Interviewer: How does a nanobody grip a helical surface where acidic, basic and amide side chains crowd around a few hydrophobic ones? The target is archaeal prefoldin subunit beta.

Target: MAHMEKDTEDKLSQLQLVEQNLQSFLLQKQNLQMQLMEVESALTEIDKTENAYRIIGSLMVAARKDELKKELKSKQEMLNMRINSVEKQEDKLREKASKMQSEVLEQMKGK

Starting nanobody: EVQLVESGGGLVQAGGSLRLSCAASGFTVGANKMYWYRQAPGKQRVVVASIYTGGSADYSNSVKGRFTISRDNAKNTVYLQMNSLKPEDTAVYYCARRDSSTIYPNYHWGQGTQVTVSS

Computed backbone of the complex, before any changes:
């Protein structure tokens, strides 16, 4: 029936948009995970040096080790929170996509 | 090559505790969302706990406050600490990995470990 075929086409179009959003979230998560690796590496190495520095824009500035460790731990917590948030958004979109795929599949089987 | 091996199940009286382990190989636990599912006799397999790559955990309402999911990335192992066990918790418990490197991830499952809670 024409109504059912149009509904199927609308769901396939929405599914494509969901897939584009999922790809965007995957890239964002990869970026956040790379930043987290850098922070974790810095936390591992900071106890091995007597002098610590930070980058502010294009400048390298001397920093107190205890202050820098506190900032790195805070950034680590923030990055983990952002990664968790992105993963939860991915989960919501995947649930939406799974529902749309199931509906399209049932419509095709009904023929 | 991807393997998940659950252990730590057994028979326990109501109110008791068990700790399940899931030893993983062929992938890094910390880079994947990991789950504990359970399947009671005659029922569908359902999620009870999950841990995100960022370390946040989610629980089903039936186990919240009693179960704790955790991981040890150095040992590549996921745990489920189960406290205040009830007969309703009787099930085969499965560790699962969601491979989230693509937009439509595949799941990998372990063989399961039986938990039996007697009244």
């Amino acid at each position: 029936m024409a109504h059912m075929e149009k509904d199927t086409e609308d769901k396939l179009s929405q599914l494509q948009l969901v897939e584009q959003n999922l790809q965007s979230f995957l890239l964002q998560k990869q970026n956040l995970q790379m930043q987290l690796m850098e922070v974790e590496s810095a936390l591992t190495e900071i106890d091995k040096t007597e002098n610590a520095y930070r980058i502010i824009g294009s400048l390298m500035v001397a920093a107190r080790k205890d202050e820098l460790k506190k900032e790195l731990k805070s950034k680590q917590e923030m990055l983990n929170m952002r990664i968790n948030s992105v993963e939860k958004q991915e989960d919501k979109l995947r649930e939406k996509a799974s529902k749309m795929q199931s509906e399209v599949l049932e419509q095709m089987k009904g023929k | 090559e991807v393997q998940l091996v659950e252990s730590g199940g057994g028979l326990v009286q109501a109110g008791g505790s068990l700790r399940l382990s899931c030893a993983a190989s062929g992938f890094t636990v910390g880079a994947n969302k990991m789950y504990w599912y359970r399947q009671a006799p005659g029922k569908q397999r359902v999620v009870v706990a999950s841990i995100y790559t960022g370390g946040s955990a989610d629980y089903s309402n039936s186990v919240k406050g009693r179960f704790t999911i955790s991981r040890d990335n150095a040992k590549n192992t996921v745990y489920l600490q189960m406290n205040s066990l009830k007969p309703e918790d009787t099930a085969v418990y499965y560790c699962a990995r969601r491979d989230s490197s693509t937009i439509y991830p595949n799941y990998h499952w372990g063989q399961g470990t039986q938990v039996t809670v007697s009244s």

Designer: It has to repay the cost of stripping water from those polar groups. Every structure and binding effect here comes from computation, not experiment. Numbering is sequential along each chain, without an antibody scheme, and each candidate is compared with the parent, the best design so far.

Interviewer: What happens to predicted binding with Gly54Pro/Tyr104Ile?

Designer: In CDR2, Gly54 makes a backbone hydrogen bond with target Asn84; in CDR3, Tyr104 contacts target Glu19, Ala97 and Gln101. Predicted binding falls sharply. No reliable complex emerges, and either substitution could be responsible.

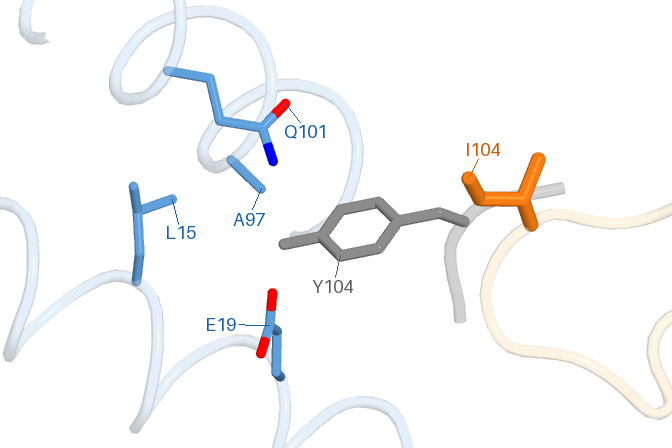
Tyr104Ile, old side chain gray and new orange, with target Glu19, Ala97 and Gln101 in blue. Each close-up shows one of several predicted models, with close polar atoms joined by dashes; the text follows the consensus of the predictions, so the two can differ.

Interviewer: Is Lys33Tyr expected to make the nanobody stickier?

Designer: Lys33, in CDR1, forms a salt bridge with target Asp91. The candidate is predicted to be far less sticky. Its placement is uncertain, plausibly because neutral tyrosine cannot replace that charge pairing.

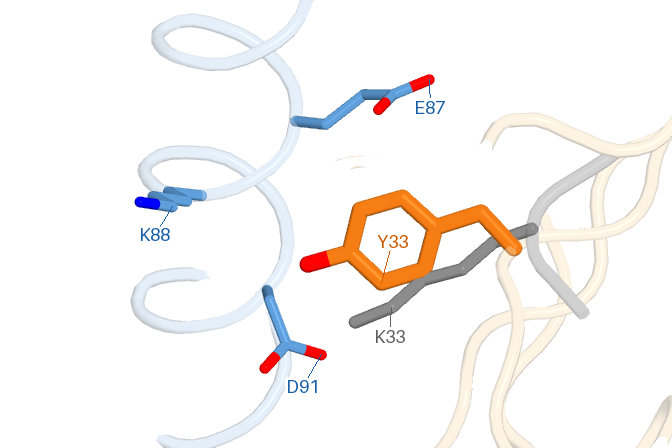
Lys33Tyr with target Glu87, Lys88 and Asp91.

Interviewer: Is Pro105Arg bad news for predicted binding?

Designer: Pro105, in CDR3, rests against target Arg94. Yes, modelled binding suffers greatly, with no convincing docking. Arginine may both loosen the loop and repel Arg94.

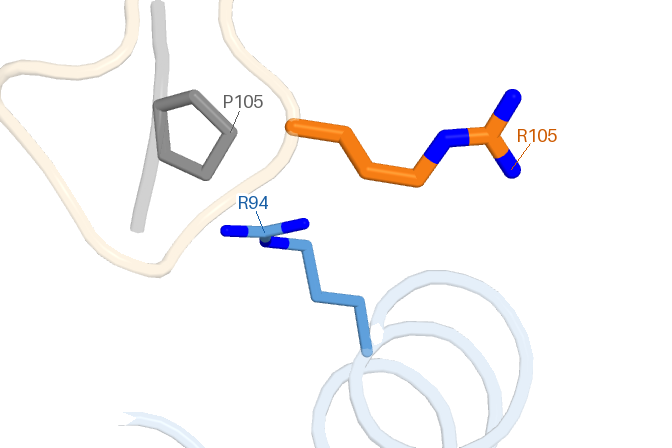
Pro105Arg laid onto the parent's pose, with target Arg94.

Interviewer: Would Gly54Gln be preferred over the parent?

Designer: This replaces only the glycine bonded to target Asn84. No, the parent is expected to bind far better. The candidate finds no dependable fit, suggesting this turn needs glycine's smallness or backbone freedom.

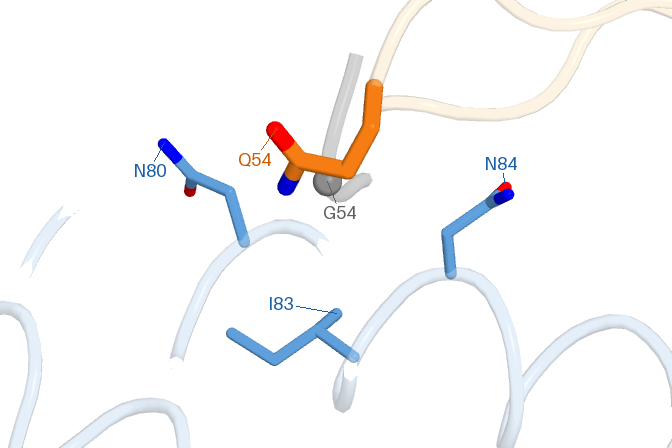
Gly54Gln with target Asn80, Ile83 and Asn84.

Interviewer: Is weaker binding expected from Tyr52Gln/Arg98His?

Designer: CDR2's Tyr52 lies against target Glu87 and Lys88 and hydrogen-bonds to Asp91, which also pairs with CDR3's Arg98. Yes, much weaker binding is predicted. Without a trustworthy structure or separate substitutions, the blame cannot be divided.

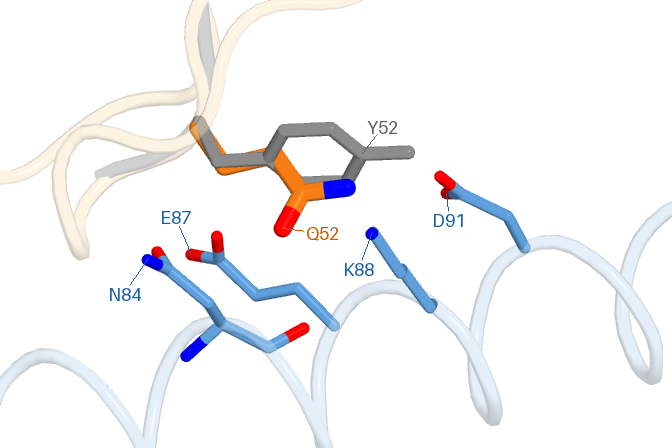
Tyr52Gln with target Glu87, Lys88 and Asp91.

Interviewer: What does Thr53His do to modelled binding?

Designer: Thr53, in CDR2, holds target Glu87 through packing and through backbone and side-chain hydrogen bonds. Computed binding drops steeply, leaving no clear arrangement. The ring is probably too bulky where a small hydroxyl fits.

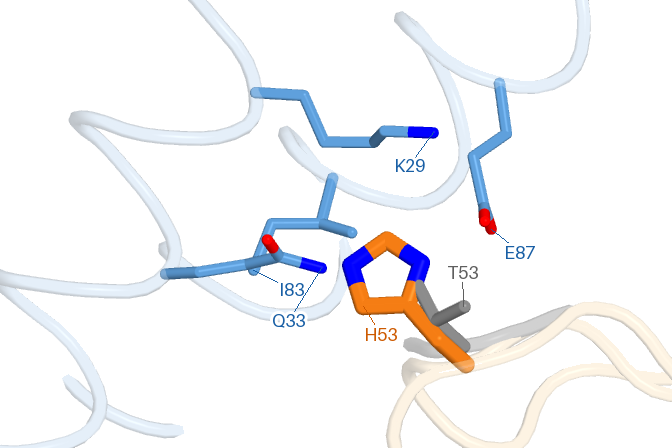
Thr53His laid onto the parent's pose, with target Ile83 and Glu87.

Interviewer: Is the modelled nanobody stickier with Gly30Arg?

Designer: Gly30, in CDR1, has no consistent partner. Yes, it is predicted to be stickier, and this becomes the parent. Arginine reaches target Glu40, adding a salt bridge that likely helps, although binder Ser56 loses its backbone hydrogen bond with target Asn84.

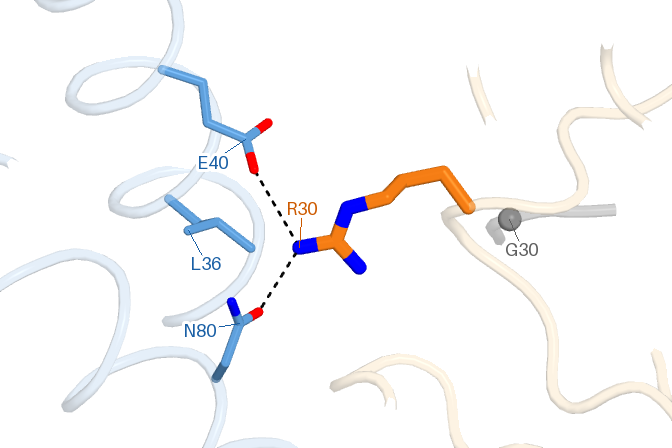
Gly30Arg with target Leu36, Glu40 and Asn80.

Interviewer: Does Arg30Pro/Thr53Ser hurt?

Designer: Arg30 pairs with target Glu40, and Thr53 holds target Glu87. No, the prediction is neutral, so the parent stays. The bridge disappears, serine keeps the hydrogen bonds, and binder Ser56 regains its backbone bond. Gains may offset losses, so the bridge seems dispensable in this combination.

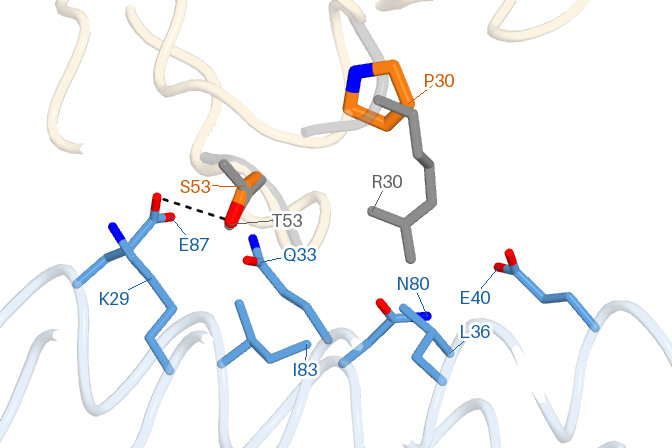
Arg30Pro/Thr53Ser with target Glu40, Ile83 and Glu87.

Interviewer: Which is expected to engage the target better, Thr102Gly or the parent?

Designer: Thr102, in CDR3, makes a backbone hydrogen bond with target Arg94. Neither is predicted to bind better, and threonine stays. Glycine only grazes target Leu26 and Arg94, suggesting the bond contributes little.

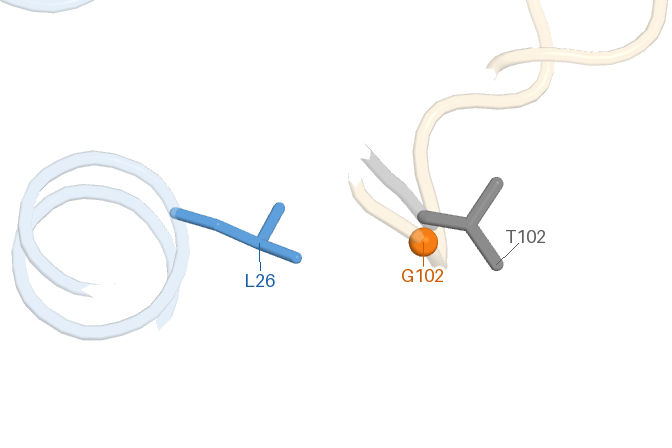
Thr102Gly with target Leu26.

Interviewer: Is Ser100Gly predicted to bind less well?

Designer: Ser100, also in CDR3, hydrogen-bonds to target Lys29. No, comparable binding is expected, and the parent is kept. Glycine engages that lysine through the backbone, apparently making the hydroxyl unnecessary.

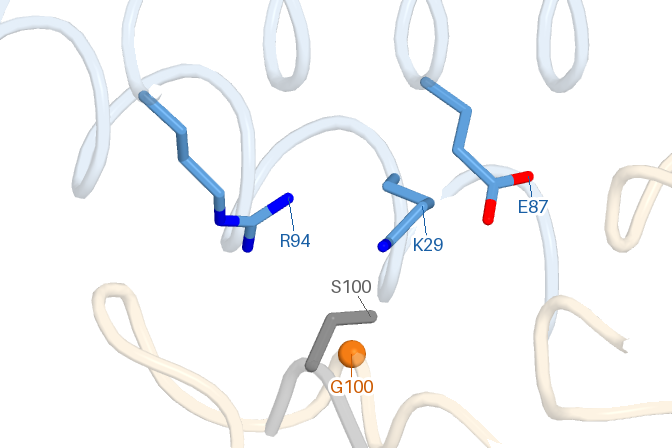
Ser100Gly with target Lys29, Glu87 and Arg94.

Interviewer: Suppose I introduce Arg98Glu. What happens?

Designer: In this parent, Arg98 bridges to target Glu87 and Asp91 but sits near the target's positive Lys29 and Arg94. Predicted binding increases, and the substitution is carried forward. Glu98 pairs with Arg94, and turning that repulsion into attraction probably outweighs the lost bridges and the nearby negative Asp91. Binder Thr102 also loses its backbone bond.

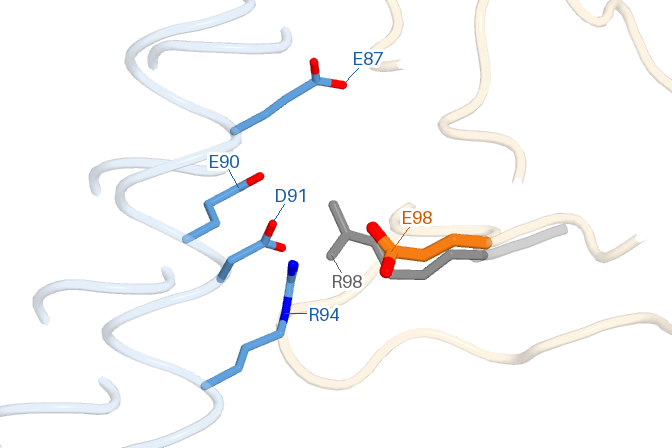
Arg98Glu with target Glu87, Asp91 and Arg94.

Interviewer: Is Gly54Thr expected to add stickiness?

Designer: Gly54 still has its backbone bond with target Asn84. No, the modelled candidate is less sticky. Threonine nestles against target Asn80, Ile83 and Asn84, and binder Asp58 pairs with target Lys88, but binder Arg30, Gly55 and Ser56 lose contacts. A side chain here seems to displace its neighbours.

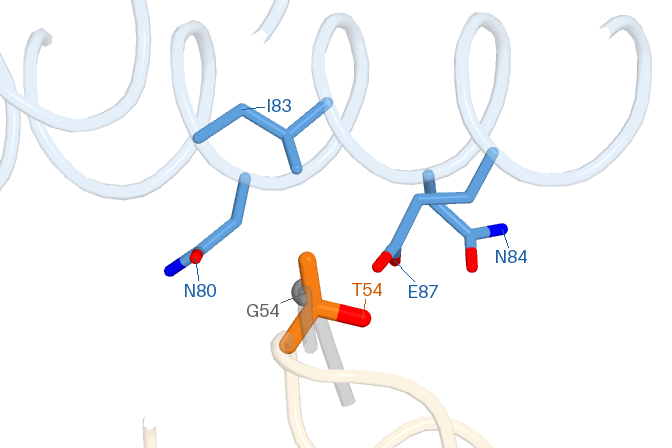
Gly54Thr with target Asn80, Ile83 and Asn84.

Interviewer: Is Gly54Pro/Ser56Phe bad news?

Designer: Both CDR2 residues make backbone bonds with target Asn84, and Ser56 also hydrogen-bonds to target Lys88. Yes, predicted binding suffers badly. Proline merely brushes target Asn80, phenylalanine meets target Met81 and Asn84, and binder Tyr52 loses hold of target Lys88 and Asp91. The loop probably shifts, though neither substitution is isolated.

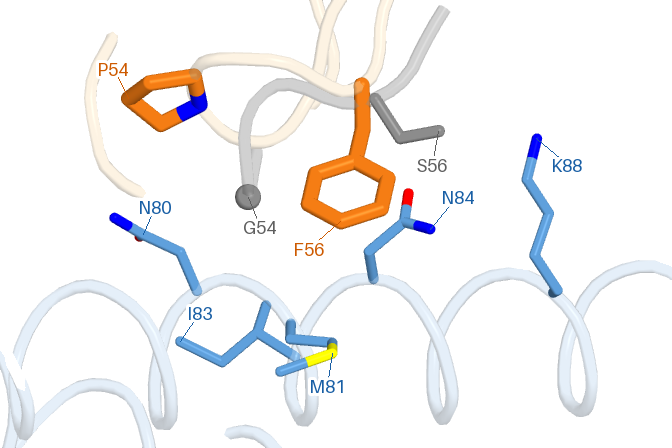
Gly54Pro/Ser56Phe with target Asn80, Met81, Asn84 and Lys88.

Interviewer: Would you choose Arg30Tyr over the parent?

Designer: Arg30 now bonds to target Asn80 as well as Glu40. No, the parent is computed to bind better. Tyrosine finds no lasting partner. Losing those polar contacts likely matters here, whereas the earlier proline came in a different parent, with possible compensation.

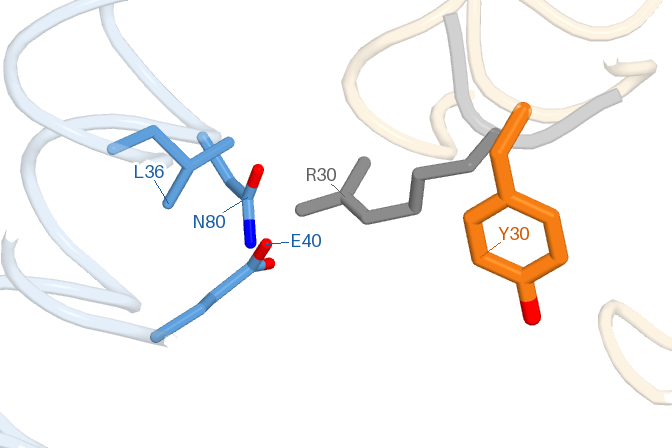
Arg30Tyr with target Leu36, Glu40 and Asn80.

Interviewer: Is Gly55Ala expected to bind less well?

Designer: Gly55, in CDR2, also makes a backbone bond with target Asn84. Yes, weaker binding is predicted. Alanine scarcely reaches Asn84, and binder Arg30 loses its bond to target Asn80. Even a methyl group may disturb this turn.

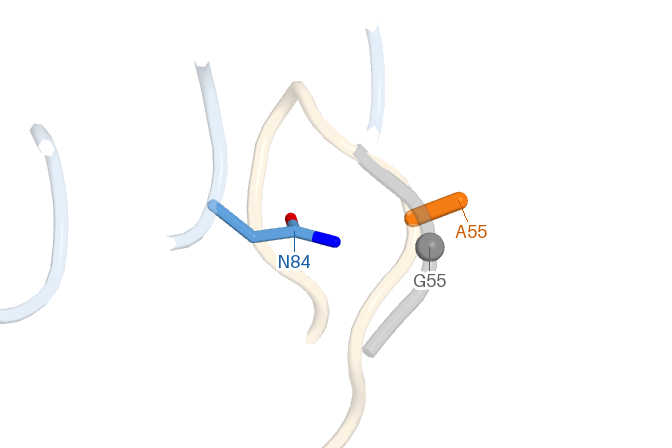
Gly55Ala with target Asn84.

Interviewer: How does computed binding respond to Tyr52Thr?

Designer: Tyr52 still spans target Glu87, Lys88 and Asp91. Predicted binding decreases greatly. Threonine touches Glu87 and hydrogen-bonds to target Asn84, but seems too short to cover the surface that the ring does.

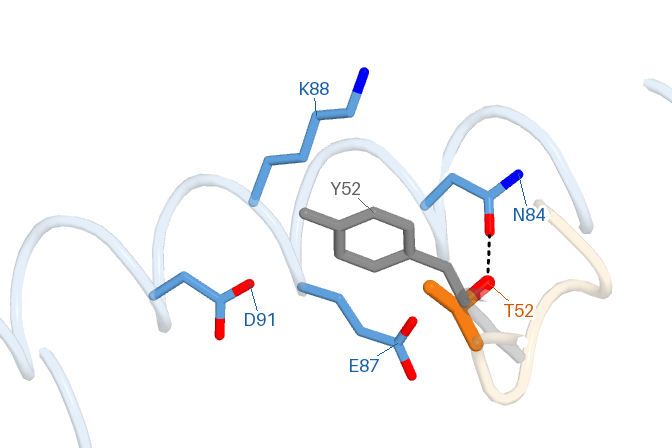
Tyr52Thr with target Asn84, Glu87, Lys88 and Asp91.

Interviewer: Does Ala31Leu/Tyr52His make the modelled nanobody stickier?

Designer: Ala31, in CDR1, only skims target Gln33, while Tyr52 has those same partners. Yes, it is predicted to be stickier, and both substitutions are kept. Leucine makes hydrophobic contact with target Met37 and a backbone bond with Gln33. Histidine lies against target Asn84, Glu87 and Lys88 and hydrogen-bonds to Glu87. A ring may matter more than the bond to target Asp91, but neither substitution can take sole credit.

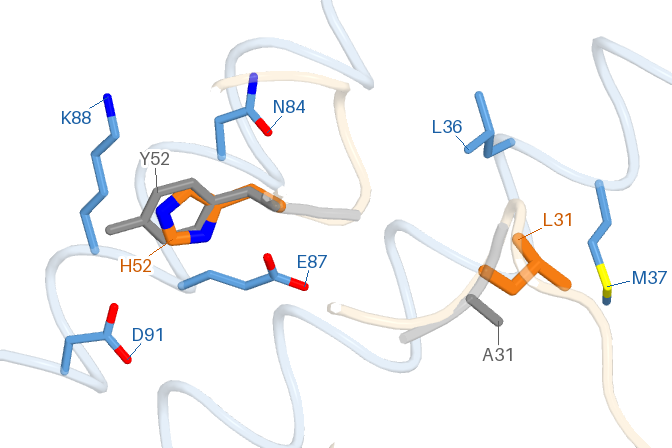
Ala31Leu/Tyr52His with target Met37, Asn84, Glu87 and Lys88.

Interviewer: Which design comes out best overall?

Designer: Gly30Arg/Ala31Leu/Tyr52His/Arg98Glu, which has a confidently modelled interface and is predicted to bind far better than the start.

Its sequence: EVQLVESGGGLVQAGGSLRLSCAASGFTVRLNKMYWYRQAPGKQRVVVASIHTGGSADYSNSVKGRFTISRDNAKNTVYLQMNSLKPEDTAVYYCAREDSSTIYPNYHWGQGTQVTVSS

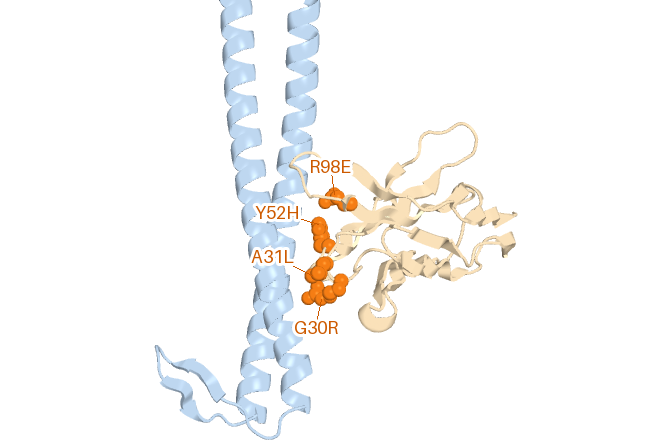
The final complex, target pale blue and nanobody pale orange, with side chains that differ from the start as orange spheres.

Interviewer: What does this target want from a binder?

Designer: The predictions favor a compact CDR2 against target Asn84, Glu87 and Lys88: a polar ring at 52, a small hydroxyl side chain at 53, and glycines at 54 and 55. Around it, they favor locally matched charges, with binder Arg30, Lys33 and Glu98 facing target Glu40, Asp91 and Arg94 respectively.

Modelled packing extends the interface, with binder Leu31 on target Met37, binder Ile103 and Tyr104 around target Glu19, and binder Pro105 on target Arg94. Binder positions 100 and 102 each tolerate glycine. The predictions argue against adding bulk at 53 through 55, dropping the ring at 52, putting tyrosine at 30 or 33, and placing arginine next to target Arg94.